# One Change at a Time: A Minibinder on a Winged Helix-Turn-Helix Regulator

The target is a winged helix-turn-helix transcriptional regulator from Cytophagales, shown as a sequence that may be one domain of the full protein.

Target sequence: MTHDTKRLTRIMKALANENRLELYLQIRRQEAVAVAVPTGCECFVSDIAAKMKIGAPTISHHIKELESAELITVQKVGKQITAAINEETLRYLQTIFKV

Starting binder, the first parent sequence: NKVVKEFKKLLKEFKKALKKPKKEQKKVFKKILKYMKDNKDKFEEFEIFGYENLDEKKIDEITEEFFKNNDKEDRVSFFENVLKELEQ

Predicted structure:
Amino acid sequence: MTHDTKRLTRIMKALANENRLELYLQIRRQEAVAVAVPTGCECFVSDIAAKMKIGAPTISHHIKELESAELITVQKVGKQITAAINEETLRYLQTIFKV
Amino acid sequence: NKVVKEFKKLLKEFKKALKKPKKEQKKVFKKILKYMKDNKDKFEEFEIFGYENLDEKKIDEITEEFFKNNDKEDRVSFFENVLKELEQ
């Protein structure tokens, strides 16, 4: 069995900020809605930032930290960005925390 | 280039301000935001989040929110990430 404590540590550190964790959960929540109602809806980071009432420097910083930890993937669409949950990282965490 | 060198100077100034009260840290943070606004063509990150009418009031509001939601380590890494993108 192989595991990487450095990888797990990066993930835990990225989620150890309450506002950054809430952002991650909001991204996951919006993605779940898009799947349940397949309207072609994109998860624009700007829409999430407006809901959370956080400024551009804060949301940009949190997105970069989550992306660096491979918790999300980011796509640039014109002058906006979209974020999606990185499912591989979720599966990795499930493996680590399996009881 | 000139923008990268100037941003590095501003970042050094911010790092020195971290040893001072938040009031002084916010002053340097706002100074950096104003520099970024004046050179917005070079700073993709702020363009994405809409700086159409970034006046003194909005800069103050953004600064207060940023300091409320980010500790010293996050404040430094924010600007270090901006510098990385600027150098590309």

Nothing here was measured in a laboratory: the structures are computed, and each effect is called from how confidently a structure prediction model places the two proteins together.

## 1. Mutant F49I

The change replaces an aromatic side chain with a smaller, branched greasy one. F49 sits on the binder's third helix, where it rests against I59, S60 and I81 of the target. Might the F49I mutant be expected to bind the target more poorly?

Prediction: No; binding should be similar. The parent sequence stays as it was. The model does not settle on a reliable position for I49, so its contacts cannot be read. A plausible reason for the tie is that both side chains are hydrophobic, which suits the isoleucines on the target.

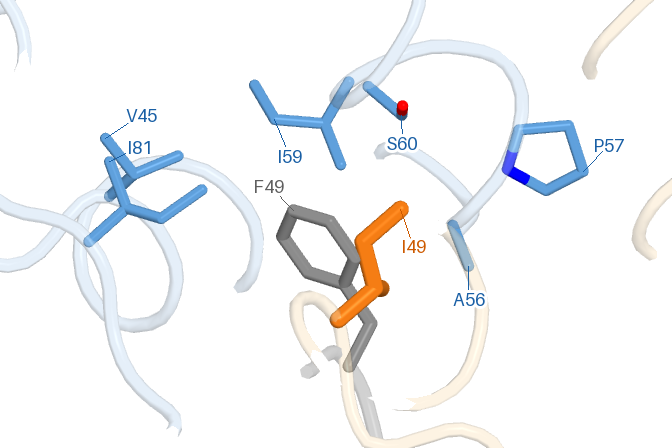
Close-up of F49I, with the old side chain in grey, the new one in orange and target residues V45, A56, P57, I59, S60 and I81 in blue. These views use one predicted model apiece and draw its polar contacts as dashes; the text goes by what most predictions agree on, which may be fewer bonds.

## 2. Mutant Y51S

Y51 lies in the loop after the binder's third helix, and its ring leans on A56 of the target. Serine is far smaller and has no ring. Y51S: good idea or bad idea for binding?

Prediction: Neither, really; binding is expected to hold steady, and the parent sequence is kept. The modelled placement of S51 is too uncertain to list contacts. Perhaps the ring's contact with one small alanine contributes little, so losing it costs little.

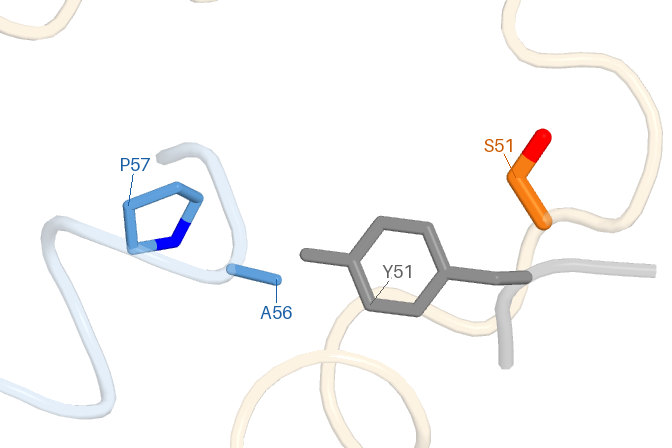
Close-up of Y51S, with target residues A56 and P57.

## 3. Mutant N69M

N69, on the binder's fourth helix, hydrogen-bonds to N19 of the target. The change trades that polar side chain for a long, flexible, greasy one. Is binding to the target diminished in the N69M mutant?

Prediction: No, it is undiminished, though not improved either, so the parent sequence remains. M69 now lies against N19 and I54 of the target. Elsewhere, binder N70 loses its hydrogen bond to T58, and binder N81 loses its contact with K64. The new hydrophobic contact may roughly offset the lost polar ones.

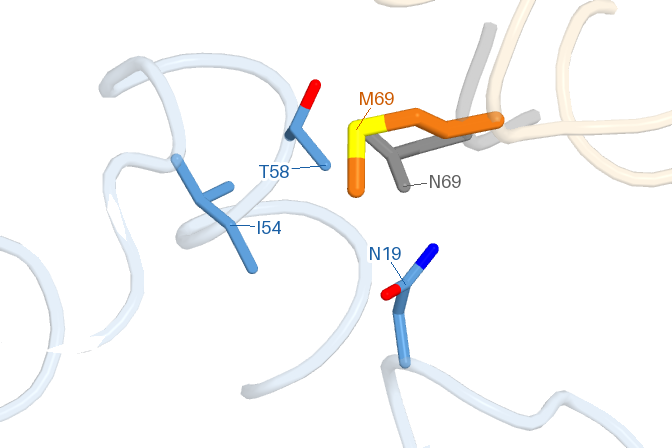
Close-up of N69M, with target residues N19, I54 and T58.

## 4. Mutant F78E

F78 is on the binder's fifth helix, with its ring against P57 and H61 of the target. The change puts a negatively charged side chain in its place. Is F78E harmful or helpful to the complex with the target?

Prediction: Harmful; binding is expected to be worse, and the change is dropped. The model gives no trustworthy position for E78. The likely reason is that a charged group is a poor substitute for an aromatic ring beside a proline.

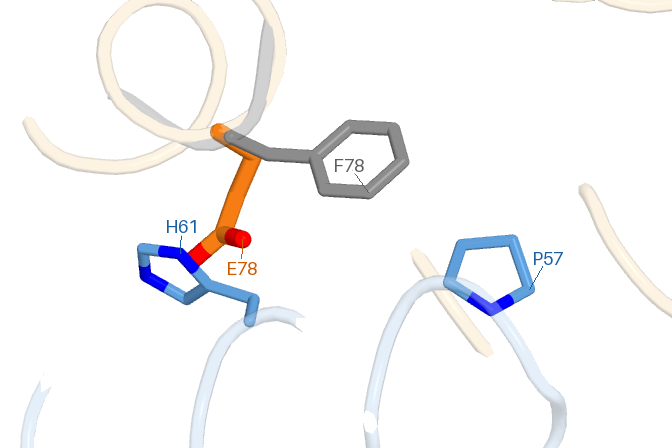
Close-up of F78E, the mutant laid onto the earlier design's pose, with target residues P57 and H61.

## 5. Mutant D74F

D74, also on the fifth helix, is a busy binder residue. It forms a salt bridge with R20 of the target, hydrogen-bonds to N17 and H61, and lies against H61. The change swaps this acid for a large aromatic. Does D74F favour binding or disfavour it?

Prediction: Disfavours it; the mutant ranks worse and the parent sequence stands. Where F74 goes is unclear in the model. Phenylalanine has no charge to pair with R20 and no side-chain group for hydrogen bonds, which probably explains the drop.

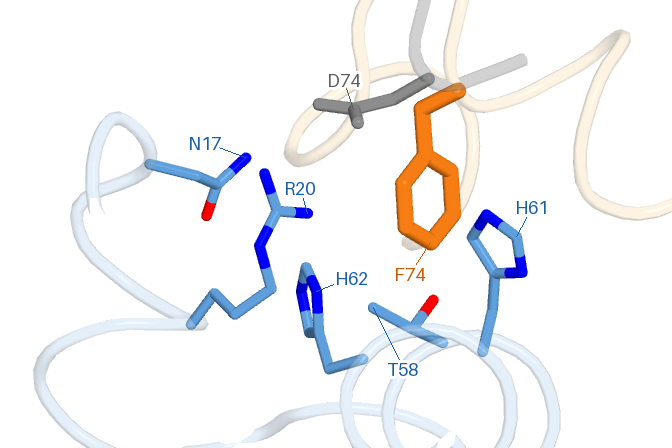
Close-up of D74F, with target residues N17, R20, T58, H61 and H62.

## 6. Mutant N81S

N81 sits further along the fifth helix and touches K64 of the target. Serine is also polar, but shorter. Might the N81S mutant be expected to bind the target more poorly?

Prediction: No; binding should be similar, and the parent sequence carries on unchanged. The contacts of S81 cannot be read with confidence. One inference is that a small polar side chain is enough here, since the asparagine has only a single contact to lose.

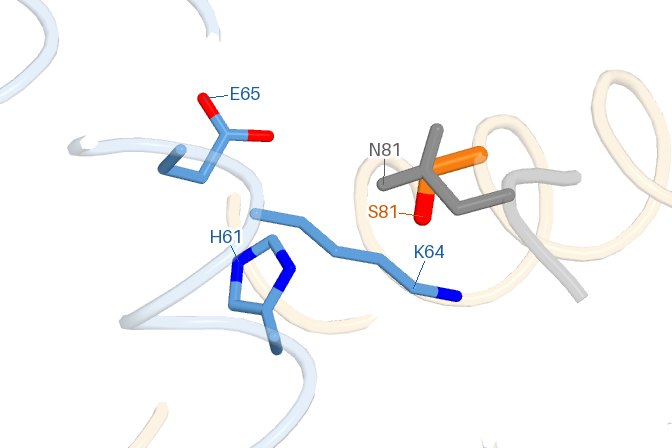
Close-up of N81S, with target residues H61, K64 and E65.

## 7. Mutant N70P

N70 is in the loop between the binder's fourth and fifth helices, hydrogen-bonded to T58 of the target. Proline cannot offer such a side-chain bond, and it stiffens the chain. N70P: good idea or bad idea for binding?

Prediction: Neither, really; binding is expected to stay level. The parent sequence is retained. P70 has no dependable modelled position. The tie suggests that this loop tolerates proline and that the bond to T58 is not essential.

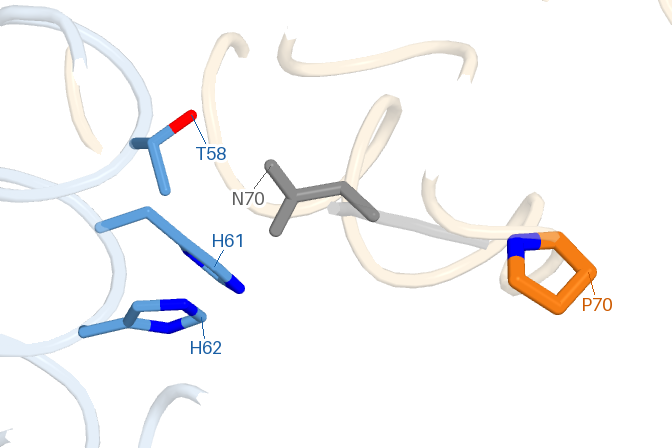
Close-up of N70P, the mutant laid onto the earlier design's pose, with target residues T58, H61 and H62.

## 8. Mutant D74S

This change returns to D74, the binder residue that engages N17, R20 and H61 of the target. Serine is small and can still hydrogen-bond, but it carries no charge. Is binding to the target diminished in the D74S mutant?

Prediction: Yes, diminished; the parent sequence keeps its aspartate. The model is unsure where S74 sits. Together with D74F, this result points towards the negative charge: a large greasy side chain and a small polar one both rank worse, and neither can form a salt bridge with R20.

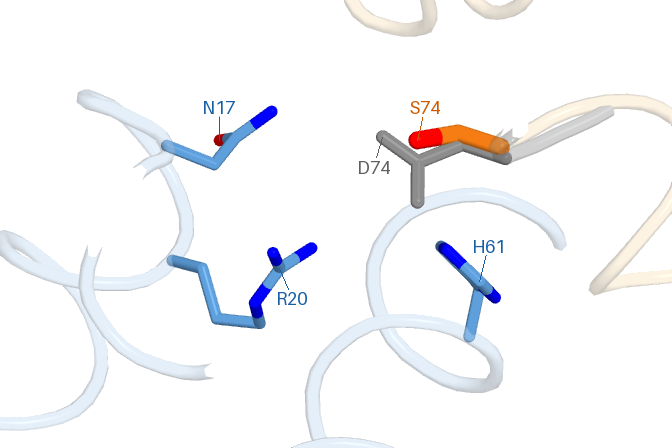
Close-up of D74S, with target residues N17, R20 and H61.

## 9. Mutant I48Y

I48 is on the binder's third helix, where it meets I81 on one of the target's strands. Tyrosine is larger and aromatic, and it carries a hydroxyl group. Is I48Y harmful or helpful to the complex with the target?

Prediction: Helpful, and by a large margin. I48Y becomes the new parent sequence. Y48 keeps I81 and adds K76 and K79 of the target. Elsewhere, binder L33 reaches P57 and Y51 gains a hydrogen bond to S60, while F49 loses I59 and N81 loses K64. A side chain with some polar character may suit this lysine-bearing stretch better than a purely greasy one.

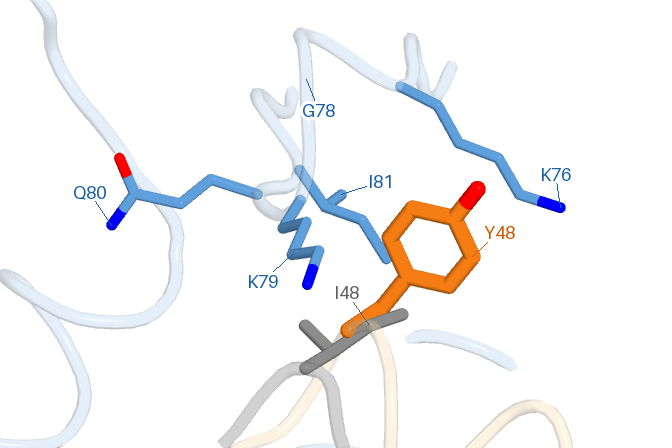
Close-up of I48Y, with target residues K76, G78, K79, Q80 and I81.

## 10. Mutant E65Y

E65 of the binder, on the fourth helix, lies against I54 and T58 of the target. Its side chain also hydrogen-bonds to T58 and to the backbone of G55. The change replaces this acid with a bulky aromatic. Does E65Y favour binding or disfavour it?

Prediction: Disfavours it, strongly. The parent sequence, now carrying Y48, is kept. No reliable contacts can be assigned to Y65. The likely cause is that tyrosine is both bulkier than glutamate and without its charged, strongly hydrogen-bonding group.

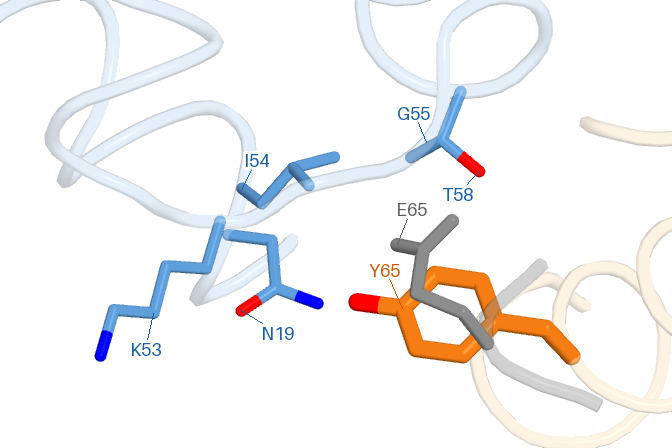
Close-up of E65Y, with target residues N19, K53, I54, G55 and T58.

## 11. Mutant E45I

E45, on the binder's third helix, forms a salt bridge with K64 of the target. Isoleucine is greasy and uncharged. Might the E45I mutant be expected to bind the target more poorly?

Prediction: Yes, poorer binding is expected, and the parent sequence holds. I45 does find new neighbours in the target: A56, P57 and S60. Binder F49 gains A56 and I59 but loses I63, L33 loses P57, and Y51 loses its hydrogen bond to S60. The extra greasy contact apparently does not repay the lost charge pair.

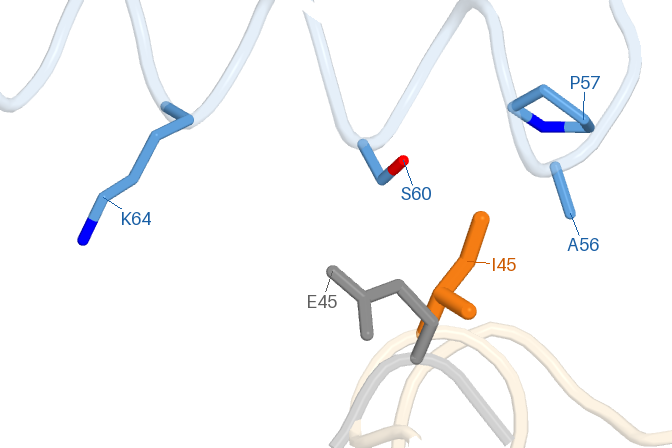
Close-up of E45I, with target residues A56, P57, S60 and K64.

## 12. Mutant N69I

In the current parent sequence, the side chain of N69 hydrogen-bonds to N19 of the target and lies against it, while its backbone hydrogen-bonds to N17. Isoleucine is hydrophobic like the methionine tried earlier, but shorter and branched. N69I: good idea or bad idea for binding?

Prediction: Good idea; affinity is expected to rise. The mutant becomes the new parent sequence. I69 keeps the backbone bond to N17 and the contact with N19, and adds T58. Binder N81 also touches K64 again. Perhaps the compact greasy side chain fits well here, whereas the longer methionine only broke even in an earlier parent.

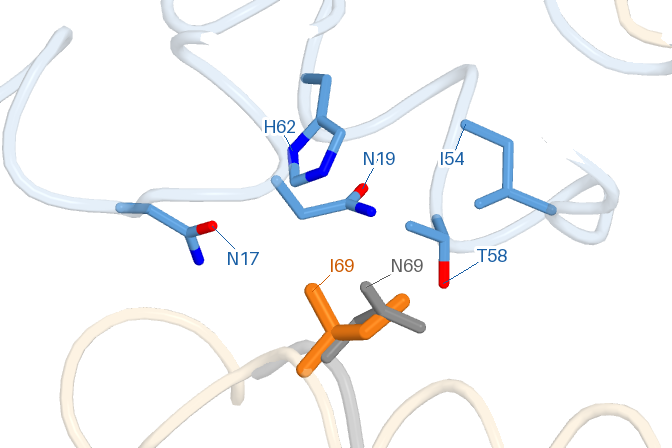
Close-up of N69I, with target residues N17, N19, I54, T58 and H62.

## 13. Mutant N81H

N81 of the binder now touches K64 of the target and hydrogen-bonds to the target's E65. Histidine is bulkier, and its ring can still hydrogen-bond. Is binding to the target diminished in the N81H mutant?

Prediction: Yes, greatly diminished, so N81 remains in the parent sequence. Yet H81 keeps both of its predecessor's contacts. The losses are elsewhere: binder Y51 no longer bonds to S60, nor N70 to N17. These contacts do not clearly explain so large a drop. The ring's extra bulk is one possibility, since the smaller serine was tolerated earlier.

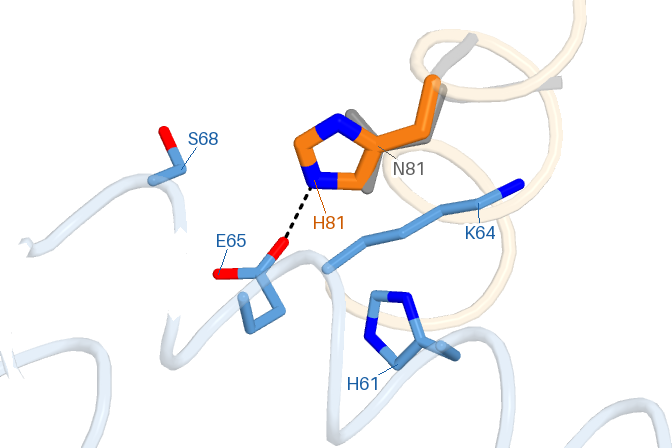
Close-up of N81H, with target residues H61, K64, E65 and S68.

## 14. Mutant Y51F

Y51, the binder loop residue, now lies against A56 and P57 of the target and hydrogen-bonds to S60. Phenylalanine keeps the ring but drops the hydroxyl. Is Y51F harmful or helpful to the complex with the target?

Prediction: Neither; roughly neutral, and the parent sequence is unchanged. F51 stays against A56 and P57 and now lies against S60 as well, without the hydrogen bond. That bond seems to add little. The earlier tie with serine also suggests that this position is forgiving.

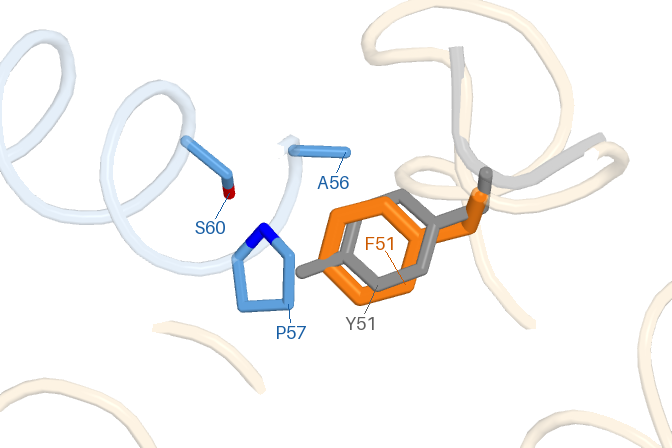
Close-up of Y51F, with target residues A56, P57 and S60.

## 15. Mutant F66W

F66, on the binder's fourth helix, presses its ring against P57 and T58 of the target. Tryptophan is aromatic too, but larger. Does F66W favour binding or disfavour it?

Prediction: Disfavours it, by a wide margin; the parent sequence keeps F66. The model cannot place W66 dependably. Since both side chains are aromatic, size is the likeliest problem: there may be no room for the bigger ring system.

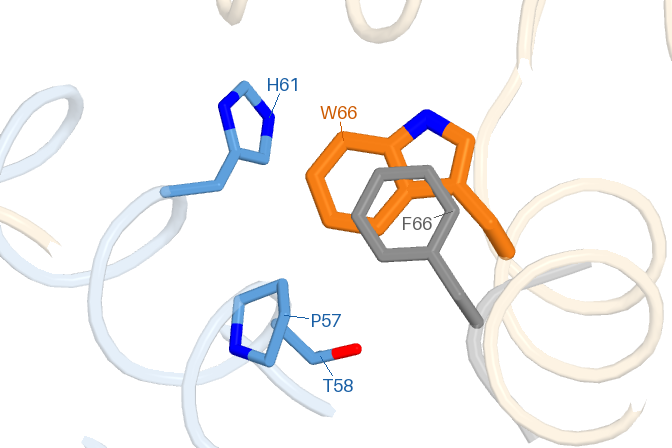
Close-up of F66W, with target residues P57, T58 and H61.

## 16. Mutant I62D

I62 sits one helical turn before F66 on the binder and touches P57 of the target. The change replaces a greasy side chain with a negatively charged one. Might the I62D mutant be expected to bind the target more poorly?

Prediction: No; it should bind better. I62D joins the parent sequence. D62 still touches P57, and the neighbouring binder residue F66 now reaches H61 as well. The contacts only partly account for the gain; the acid makes no salt bridge in the model, so its benefit remains unexplained.

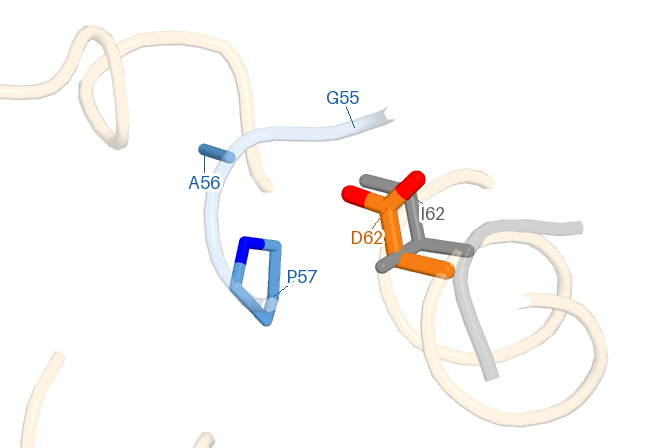
Close-up of I62D, with target residues G55, A56 and P57.

## 17. Mutant E73D

E73, at the start of the binder's fifth helix, forms a salt bridge with K13 of the target. Aspartate carries the same charge on a shorter side chain. E73D: good idea or bad idea for binding?

Prediction: Neither, really; binding is expected to hold steady, and the parent sequence stays put. D73 makes no lasting contact with the target, perhaps because it is too short to reach K13. The tie implies that this salt bridge contributes little.

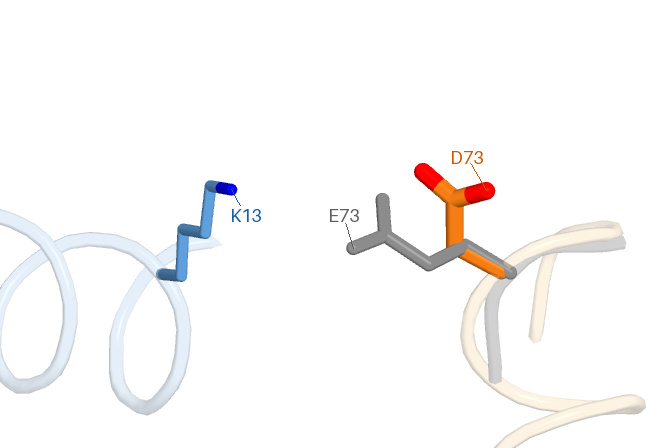
Close-up of E73D, with target residue K13.

## 18. Mutant Y48N

Y48, introduced earlier on the binder's third helix, now touches K76, K79, Q80 and I81 of the target. Asparagine is smaller and polar, with no ring. Is binding to the target diminished in the Y48N mutant?

Prediction: No, it is undiminished; with no gain either, the parent sequence keeps Y48. N48 touches only K76 and I81. Tyrosine's wider reach is therefore not strictly needed. Both side chains have polar groups, which fits the idea that this spot accepts polarity, though asparagine was never compared directly with the original isoleucine.

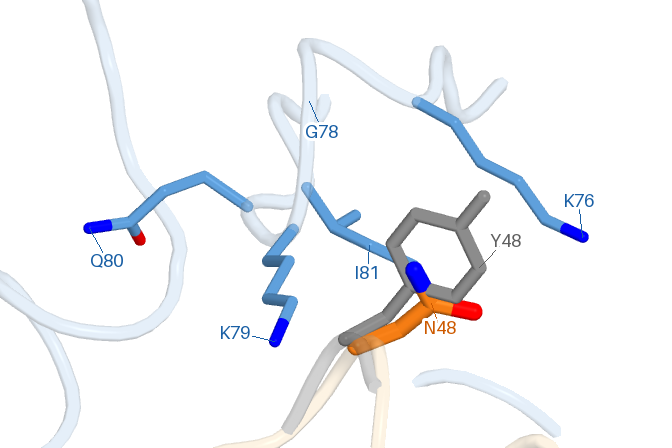
Close-up of Y48N, with target residues K76, G78, K79, Q80 and I81.

## The final design

The best design overall is the parent sequence that stands after I62D. It differs from the start by I48Y, N69I and I62D, and is predicted to bind far better.

Final binder sequence: NKVVKEFKKLLKEFKKALKKPKKEQKKVFKKILKYMKDNKDKFEEFEYFGYENLDEKKIDEDTEEFFKINDKEDRVSFFENVLKELEQ

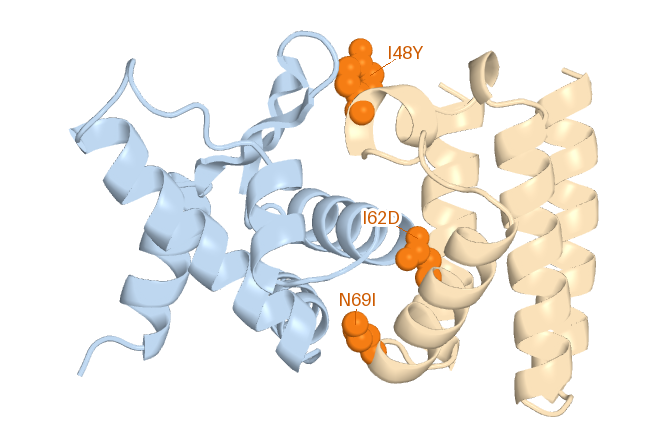
The whole final complex, with the target in pale blue, the binder in pale orange and the side chains that differ from the start as orange spheres.

## What this target wants from a binder

The predictions favour an aromatic core surrounded by well-placed acids. At the centre, binder F66 and F78 cover P57 and H61 of the target. Position 66 favours phenylalanine over the larger tryptophan, and position 78 disfavours a charge. F49 belongs to the same greasy patch, but isoleucine serves about as well there.

Around that core, acids matter most at three binder positions. D74 faces R20, and both uncharged replacements rank worse. E65 reaches G55 and T58, and tyrosine is strongly disfavoured. E45 pairs with K64, and isoleucine is a poor exchange. Not every salt bridge matters equally, however: shortening E73 loses its contact with K13 at no predicted cost.

At the edges, position 48 favours tyrosine over isoleucine beside K76 and I81, with asparagine about level with tyrosine. Position 69 favours compact isoleucine near N19 and T58. Position 62 favours aspartate over isoleucine, for reasons the contacts leave open. Position 81 accepts asparagine or serine but not histidine, while loop positions 51 and 70 tolerate quite different side chains.

The predictions therefore advise against removing the acids at 45, 65 and 74, placing a charge at 78, or enlarging the side chains at 66 and 81. They also caution against counting contacts alone: E45I gains greasy neighbours yet ranks worse, and N81H keeps its own contacts yet falls far behind.